User: A histidine, able both to stack and to hydrogen-bond, sits in a helical site on a bacterial MerR family transcriptional regulator. What suits a nanobody here?

Target: MPYNNFSTEKEDQYAQEAKERWGNTEAYKQSQERYGKLTKAEKEEMKVDADIWMKHVASQMLHGATSAIMQELIAQHYNSLRAFYEPNLEMYRGLAEMYVADTRFKAYYEKYAVGLAQVMHDAMLHYVDTRTAKK

Starting nanobody: QVQLQESGGGLVQAGGSLRLSCAASGSTISDYVMGWYRQAPGKLRELVAAILSDGLAIYADSVKGRFTISRDNAKNTVYLQMNSLKAEDTAVYYCNAKPTSEYTYERYWGQGTQVTVSS

Predicted complex (target, then binder):
């Protein structure tokens, strides 16, 4: 299911902060192009997909960040970024760290389950670590 | 490519029941998030219910307790049992499939089946 953090910030305070901080990056340019082409209905569908995915990961979080099911869900999350930009592991690590460091992102995830931001962080780092250690 | 065909819609009195079916072909649905959406005239299409590959079911608040989504992977079919129907449930109902292992805007939709709830 698509992860829609960038899509939900298109016209609010987060969108302006993103432009100011990352406006020259290729990911930001891709996100503006890809998200900008979406209809209102498509944007709403992405929000629904993200909500479904968040409920799914919350339901499985007690299996632990490195469990097979959590890593499968994280692979789904990583691939969902392609709706906005072409991701890489360095960027994904940075995103994971932002989830626990930025109280606004943390609060968003915590509304689905207590501790979800930390579980996401740990699971995303594991995803990155297992893919950088061999290659 | 997944092809989806809805059936089971129709006219029903308020308080009545209907069961919608969504037959899938072209691929197995076991690896998909399957869903029912509905669209009333002048409104955006909205989620009614979704069922994940592990069986977790998710419902819109407006239908919780009245509607039940289920899947039969052997028949490659998804169902929506709609009980205690209300006039506001009147809409075209669409079946939807989204791959769980692929993260594109790849979404498959049926053609829709009309549900009309009369008083």
């Amino acid at each position: 299911m698509p992860y829609n953090n960038f899509s939900t910030e298109k016209e609010d305070q987060y969108a302006q902060e993103a432009k100011e901080r990352w406006g020259n990056t290729e990911a930001y340019k891709q996100s503006q192009e890809r998200y900008g082409k979406l209809t209102k209905a498509e944007k709403e569908e992405m929000k629904v997909d993200a909500d479904i995915w968040m409920k799914h990961v919350a339901s499985q979080m007690l299996h632990g960040a490195t469990s097979a099911i959590m890593q499968e869900l994280i692979a789904q999350h990583y691939n969902s970024l392609r709706a906005f930009y072409e991701p890489n592991l360095e960027m994904y690590r940075g995103l994971a760290e932002m989830y626990v460091a930025d109280t606004r992102f943390k609060a968003y995830y915590e509304k689905y389950a207590v501790g979800l931001a930390q579980v996401m962080h740990d699971a995303m780092l594991h995803y990155v670590d297992t893919r950088t250690a061999k290659k | 490519q997944v092809q989806l065909q809805e059936s089971g819609g129709g006219l029903v009195q308020a308080g009545g029941s209907l069961r919608l079916s969504c037959a899938a072909s072209g691929s197995t649905i076991s690896d998909y998030v399957m869903g029912w959406y509905r669209q009333a005239p002048g409104k955006l299409r909205e989620l009614v219910a979704a069922i994940l590959s592990d069986g977790l079911a998710i419902y819109a608040d407006s239908v919780k307790g009245r509607f039940t989504i289920s899947r039969d992977n052997a028949k490659n079919t998804v169902y929506l049992q709609m009980n205690s129907l209300k006039a506001e449930d009147t809409a075209v109902y669409y079946c939807n499939a989204k791959p769980t292992s692929e993260y594109t805007y790849e979404r498959y939709w049926g053609q829709g089946t009309q549900v009309t709830v009369s008083s």

Model: Every structure and binding outcome here is predicted from models of the complex, not measured. With each chain numbered sequentially, that histidine is target His56. The binder's CDR2 loop covers it and neighboring Ile52, while CDR3 reaches target Asp49 and Asn79.

User: The first trial mutates binder leucine 56 to phenylalanine in CDR2, with threonine 100 to isoleucine, serine 101 to threonine and threonine 104 to isoleucine in CDR3.

Model: Leu56 rests on target His56, Thr100 grazes target Gln76, and the others lack steady contacts. Computed binding goes up, making this the incumbent, the design that further mutations build on. Phe56 spans target Lys55, His56 and Ser59, and Ile100 meets Gln76. Broader packing may outweigh binder Lys98's lost salt bridge.

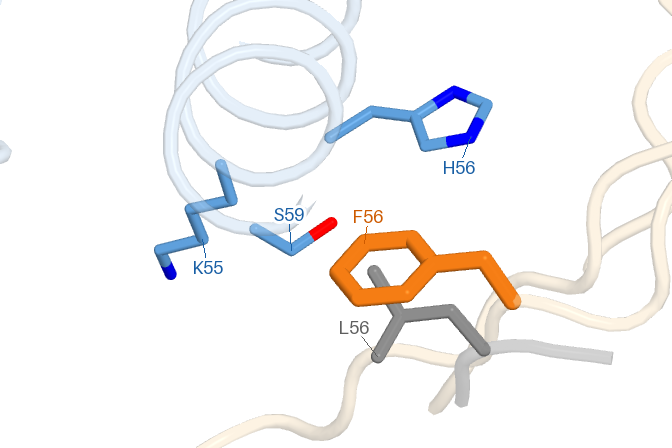
Leucine 56 to phenylalanine, old side chain gray and new orange, with target Lys55, His56 and Ser59 in blue. These views use one predicted model apiece and draw its polar contacts as dashes; only those that persist from model to model count as bonds in the text.

User: What about lysine 98 to arginine and arginine 107 to glutamine, in CDR3?

Model: Both meet target Asp49, Arg107 through a salt bridge. The pair is predicted to be very harmful. No reliable pose emerges, though losing positive charge beside an acid is a plausible cause.

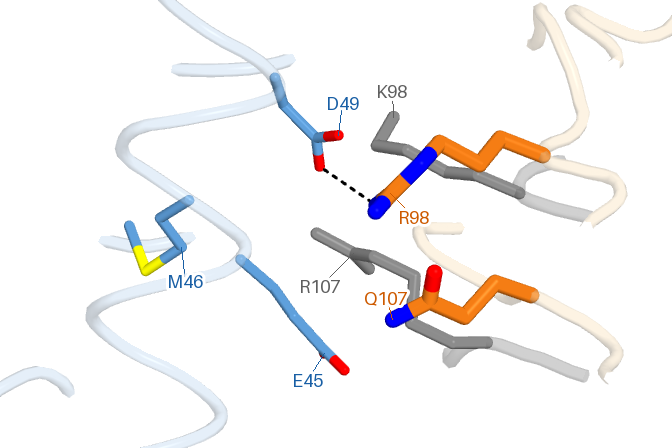
Lysine 98 to arginine and arginine 107 to glutamine, near target Glu45 and Asp49.

User: And leucine 52 to asparagine, phenylalanine 56 to histidine, lysine 98 to tyrosine and tyrosine 105 to valine?

Model: Binder Leu52 and Phe56 cover the target's His56 patch, Lys98 touches target Asp49, and Tyr105 hydrogen-bonds to target Glu45. Computed binding goes down sharply. The binder cannot be placed confidently, perhaps because CDR2 loses hydrophobic surface.

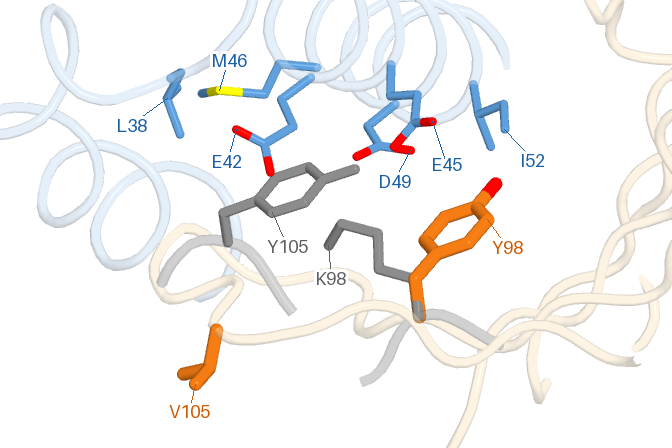
Tyrosine 105 to valine and lysine 98 to tyrosine, overlaid on the earlier pose near target Glu45 and Asp49.

User: How about leucine 52 to histidine, isoleucine 58 to tyrosine, tyrosine 103 to isoleucine and arginine 107 to tyrosine?

Model: The first two touch target Ile52, the others target Ser80 and Asp49 respectively. This is expected to hurt badly. The pose shifts, binder His52 misses Ile52, and Tyr107 hydrogen-bonds to Asp49. Poorer packing may outweigh new salt bridges elsewhere.

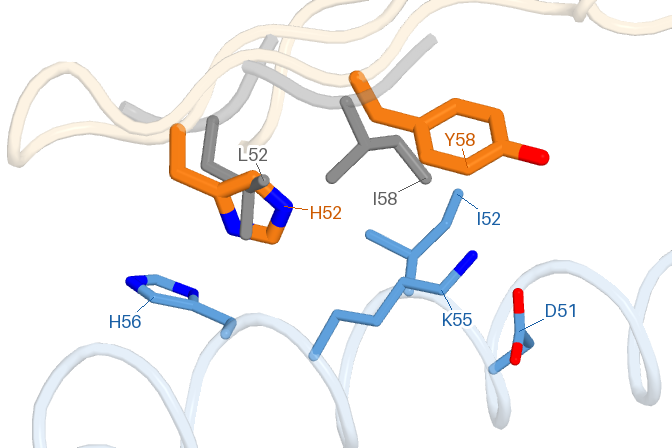
Leucine 52 to histidine and isoleucine 58 to tyrosine, beside target Ile52, Lys55 and His56.

User: What does leucine 52 to alanine do alone?

Model: The leucine lies against target Ile52 and His56. Trimming it is predicted to be helpful, and the incumbent takes on Ala52. Alanine only brushes His56, while binder Tyr105 gains target Met46. A small residue may let its neighbors settle better.

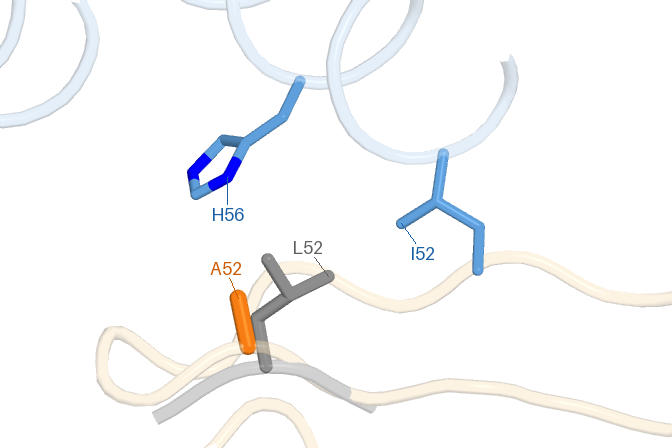
Leucine 52 to alanine, beside target Ile52 and His56.

User: And phenylalanine 56 to leucine with isoleucine 100 to threonine?

Model: Phe56 covers target Lys55, His56 and Ser59, and Ile100 meets target Gln76. Computed binding goes far down. Thr100 still reaches Gln76, but Leu56 loses Lys55, suggesting that the ring's reach matters.

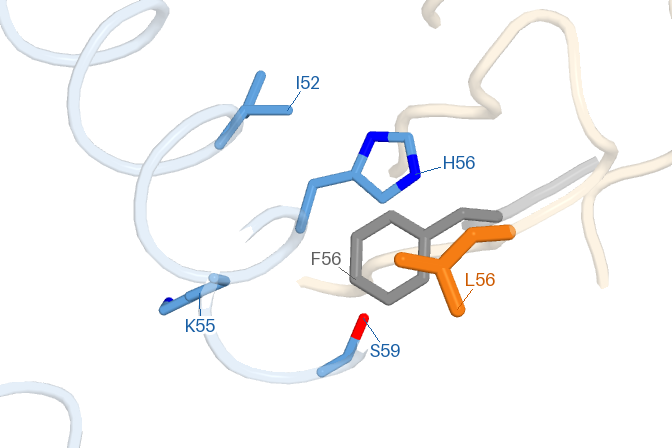
Phenylalanine 56 to leucine, facing target Lys55, His56 and Ser59.

User: What if phenylalanine 56 to leucine comes with glutamate 102 to threonine?

Model: Phe56 has the same partners, and Glu102 in CDR3 skims target Asn79 and Arg82. The prediction is strongly harmful. Thr102 gains a backbone hydrogen bond to Asn79, yet Leu56 again misses target Lys55. Both trials implicate the lost ring, though neither isolates it.

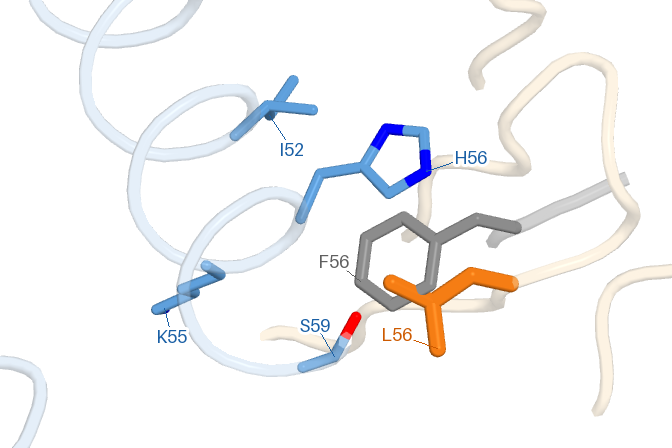
Phenylalanine 56 to leucine, with target Ile52, Lys55, His56 and Ser59.

User: How do alanine 50 to leucine, aspartate 54 to serine, isoleucine 58 to histidine and arginine 107 to glutamine fare?

Model: Ala50 and Ile58 touch target Ile52, Asp54 hydrogen-bonds to target His56, and Arg107 pairs with target Asp49. The set is expected to hurt greatly. Without a dependable pose, crowding and lost polar contacts are only guesses.

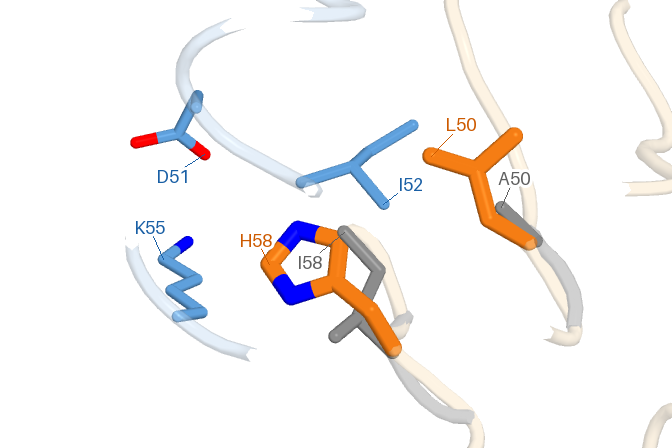
Isoleucine 58 to histidine and alanine 50 to leucine, overlaid on the earlier pose near target Ile52 and Lys55.

User: What about isoleucine 58 to valine and proline 99 to leucine?

Model: Ile58 leans on target Ile52 and Lys55, while Pro99 in CDR3 has no steady partner. Computed binding goes up, and both mutations carry forward. Val58 keeps those contacts and Leu99 makes no lasting ones, but the pose moves. Binder Lys98 now pairs with target Glu45 and Asp49, and Thr101 gains a backbone hydrogen bond to target Asn79. Removing proline may free the loop to rearrange.

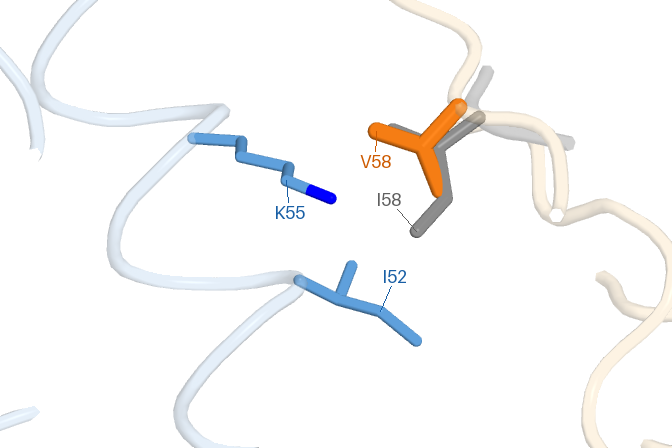
Isoleucine 58 to valine, against target Ile52 and Lys55.

User: And alanine 52 to leucine, glutamate 102 to aspartate, tyrosine 103 to glutamine and tyrosine 105 to threonine?

Model: Glu102 now hydrogen-bonds to target Tyr127 and pairs with target Arg131, while the others touch lightly. This trial is predicted to be harmful. Asp102 loses both links, probably being too short, though restored bulk at binder position 52 may contribute.

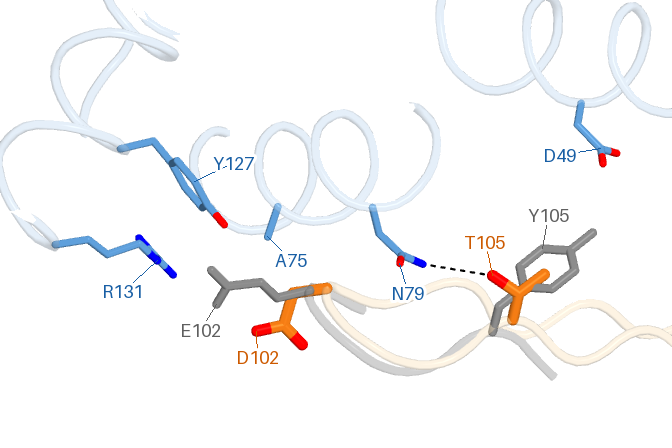
Glutamate 102 to aspartate and tyrosine 105 to threonine, with target Asn79, Tyr127 and Arg131.

User: What of valine 33 to threonine, in CDR1?

Model: Val33 has no stable target contact. Computed binding stays about level, so the incumbent stands. Thr33 also lacks a partner, which may explain the tolerance, although binder Lys98 releases target Glu45.

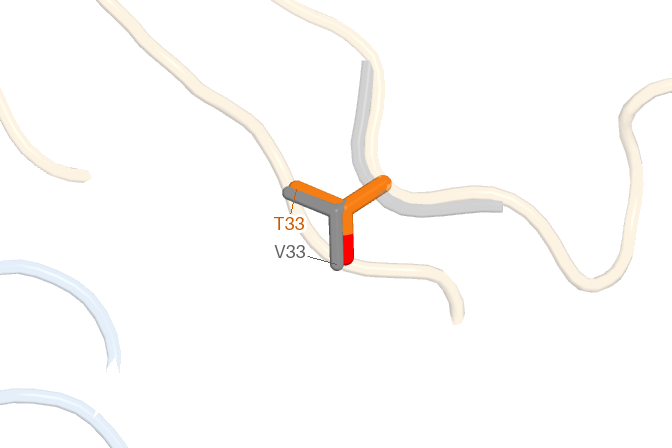
Valine 33 to threonine, with no target residue close enough to draw.

User: How about phenylalanine 56 to leucine, lysine 98 to serine, threonine 101 to aspartate and glutamate 102 to valine?

Model: Their target partners include His56, Asp49, Asn79 and Arg131, respectively. Computed binding goes down steeply. No trustworthy pose remains, plausibly because the ring and the salt-bridging charges disappear together.

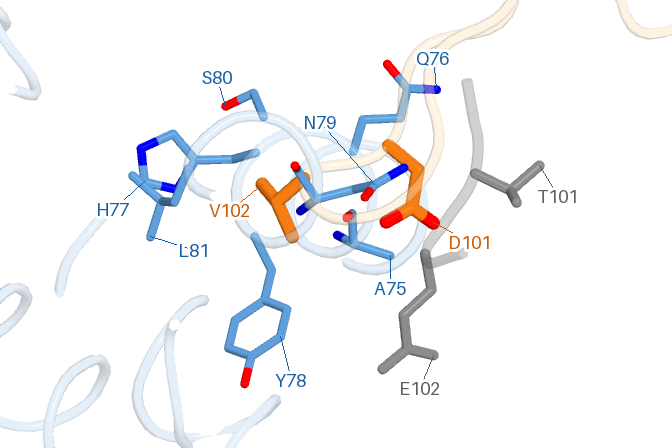
Glutamate 102 to valine and threonine 101 to aspartate, overlaid on the earlier pose near target Ala75, Gln76 and Asn79.

User: And aspartate 54 to asparagine alone?

Model: Asp54 nestles against target His56 and hydrogen-bonds to it. The mutation is expected to hurt. Asn54 merely grazes target His56 and Gln60. Since the shapes are similar, the charged carboxylate is probably the better histidine partner.

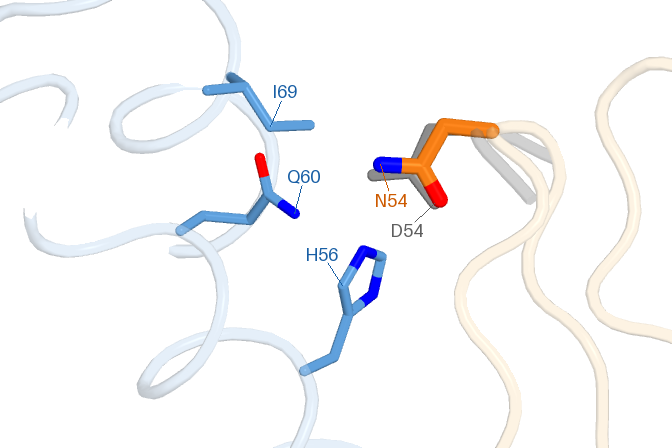
Aspartate 54 to asparagine, near target His56, Gln60 and Ile69.

User: What about phenylalanine 56 to tryptophan, lysine 98 to glutamine, isoleucine 104 to glutamine and tyrosine 105 to phenylalanine?

Model: Phe56 covers target His56, Lys98 bridges the target's acids, and Ile104 has a backbone hydrogen bond to target Asn79, which Tyr105 brushes. The combination is predicted to be very harmful. The pose is uncertain, so an oversized ring or the missing charge can only be suspected.

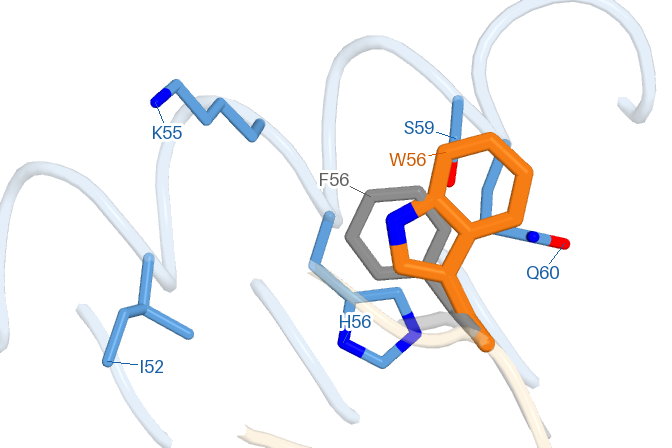
Phenylalanine 56 to tryptophan, overlaid on the earlier pose near target Lys55, His56 and Ser59.

User: And valine 33 to threonine, alanine 57 to threonine, isoleucine 104 to leucine and tyrosine 105 to asparagine?

Model: Val33 and CDR2's Ala57 lack steady partners, and the others adjoin target Asn79. Computed binding goes up, giving a new incumbent. Leu104 keeps the backbone bond and Asn105 skims Asn79. Binder Arg107 regains target Asp49, while Lys98 loses target Glu45. These contacts do not clearly explain the gain.

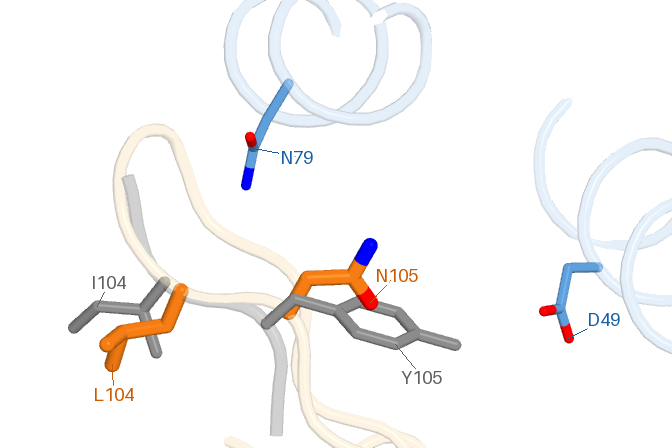
Isoleucine 104 to leucine and tyrosine 105 to asparagine, with target Asp49 and Asn79.

User: What of lysine 98 to isoleucine, isoleucine 100 to tryptophan, asparagine 105 to lysine and arginine 107 to threonine?

Model: Lys98 pairs with target Asp49, Arg107 with target Glu45 and Asp49, and Ile100 lies on target Gln76 and Ser80. This is expected to hurt severely. Trp100 adds target Asn79 and Lys105 reaches Asp49, but apparently neither makes up for the salt bridges lost at binder positions 98 and 107.

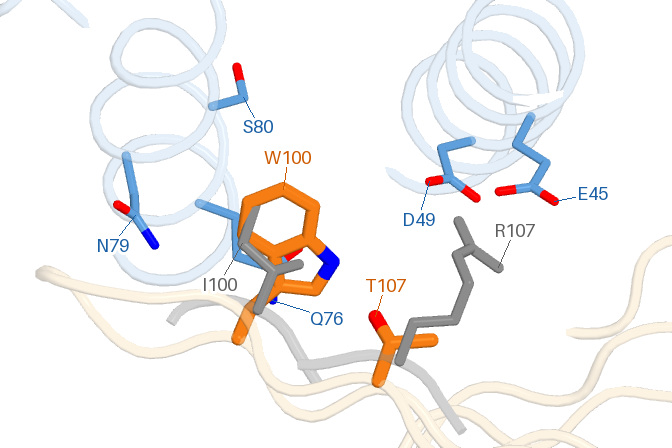
Isoleucine 100 to tryptophan and arginine 107 to threonine, with target Glu45, Asp49, Gln76 and Ser80.

User: Which design is best overall, and what does this target want?

Model: The incumbent from trial 15 leads, with predicted binding far above the start: QVQLQESGGGLVQAGGSLRLSCAASGSTISDYTMGWYRQAPGKLRELVAAIASDGFTVYADSVKGRFTISRDNAKNTVYLQMNSLKAEDTAVYYCNAKLITEYLNERYWGQGTQVTVSS

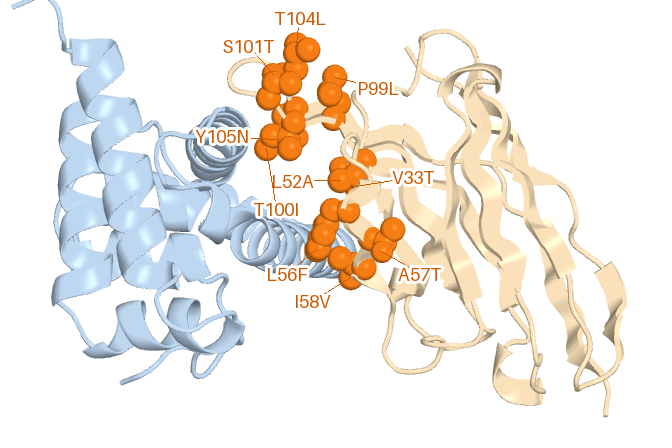
The final complex, target pale blue and binder pale orange, with side chains that differ from the start as orange spheres.

In CDR2, the predictions favor Phe56 and acidic Asp54 against target His56, with a small residue at binder position 52. Compact, hydrophobic Val58 meets target Lys55, while framework Tyr37 and Leu47 cover target Val48.

In CDR3, they favor positive Lys98 and Arg107 facing the target's Glu45 and Asp49 patch, Ile100 against target Gln76, and Glu102 reaching target Tyr127 and Arg131. Binder Thr101 and Leu104 hold target Asn79 through backbone hydrogen bonds.

They argue against neutralizing binder Asp54 or restoring leucine at position 52. Replacing Phe56, shortening Glu102 and removing CDR3's positive charges also look unfavorable, though that evidence comes only from combined mutations.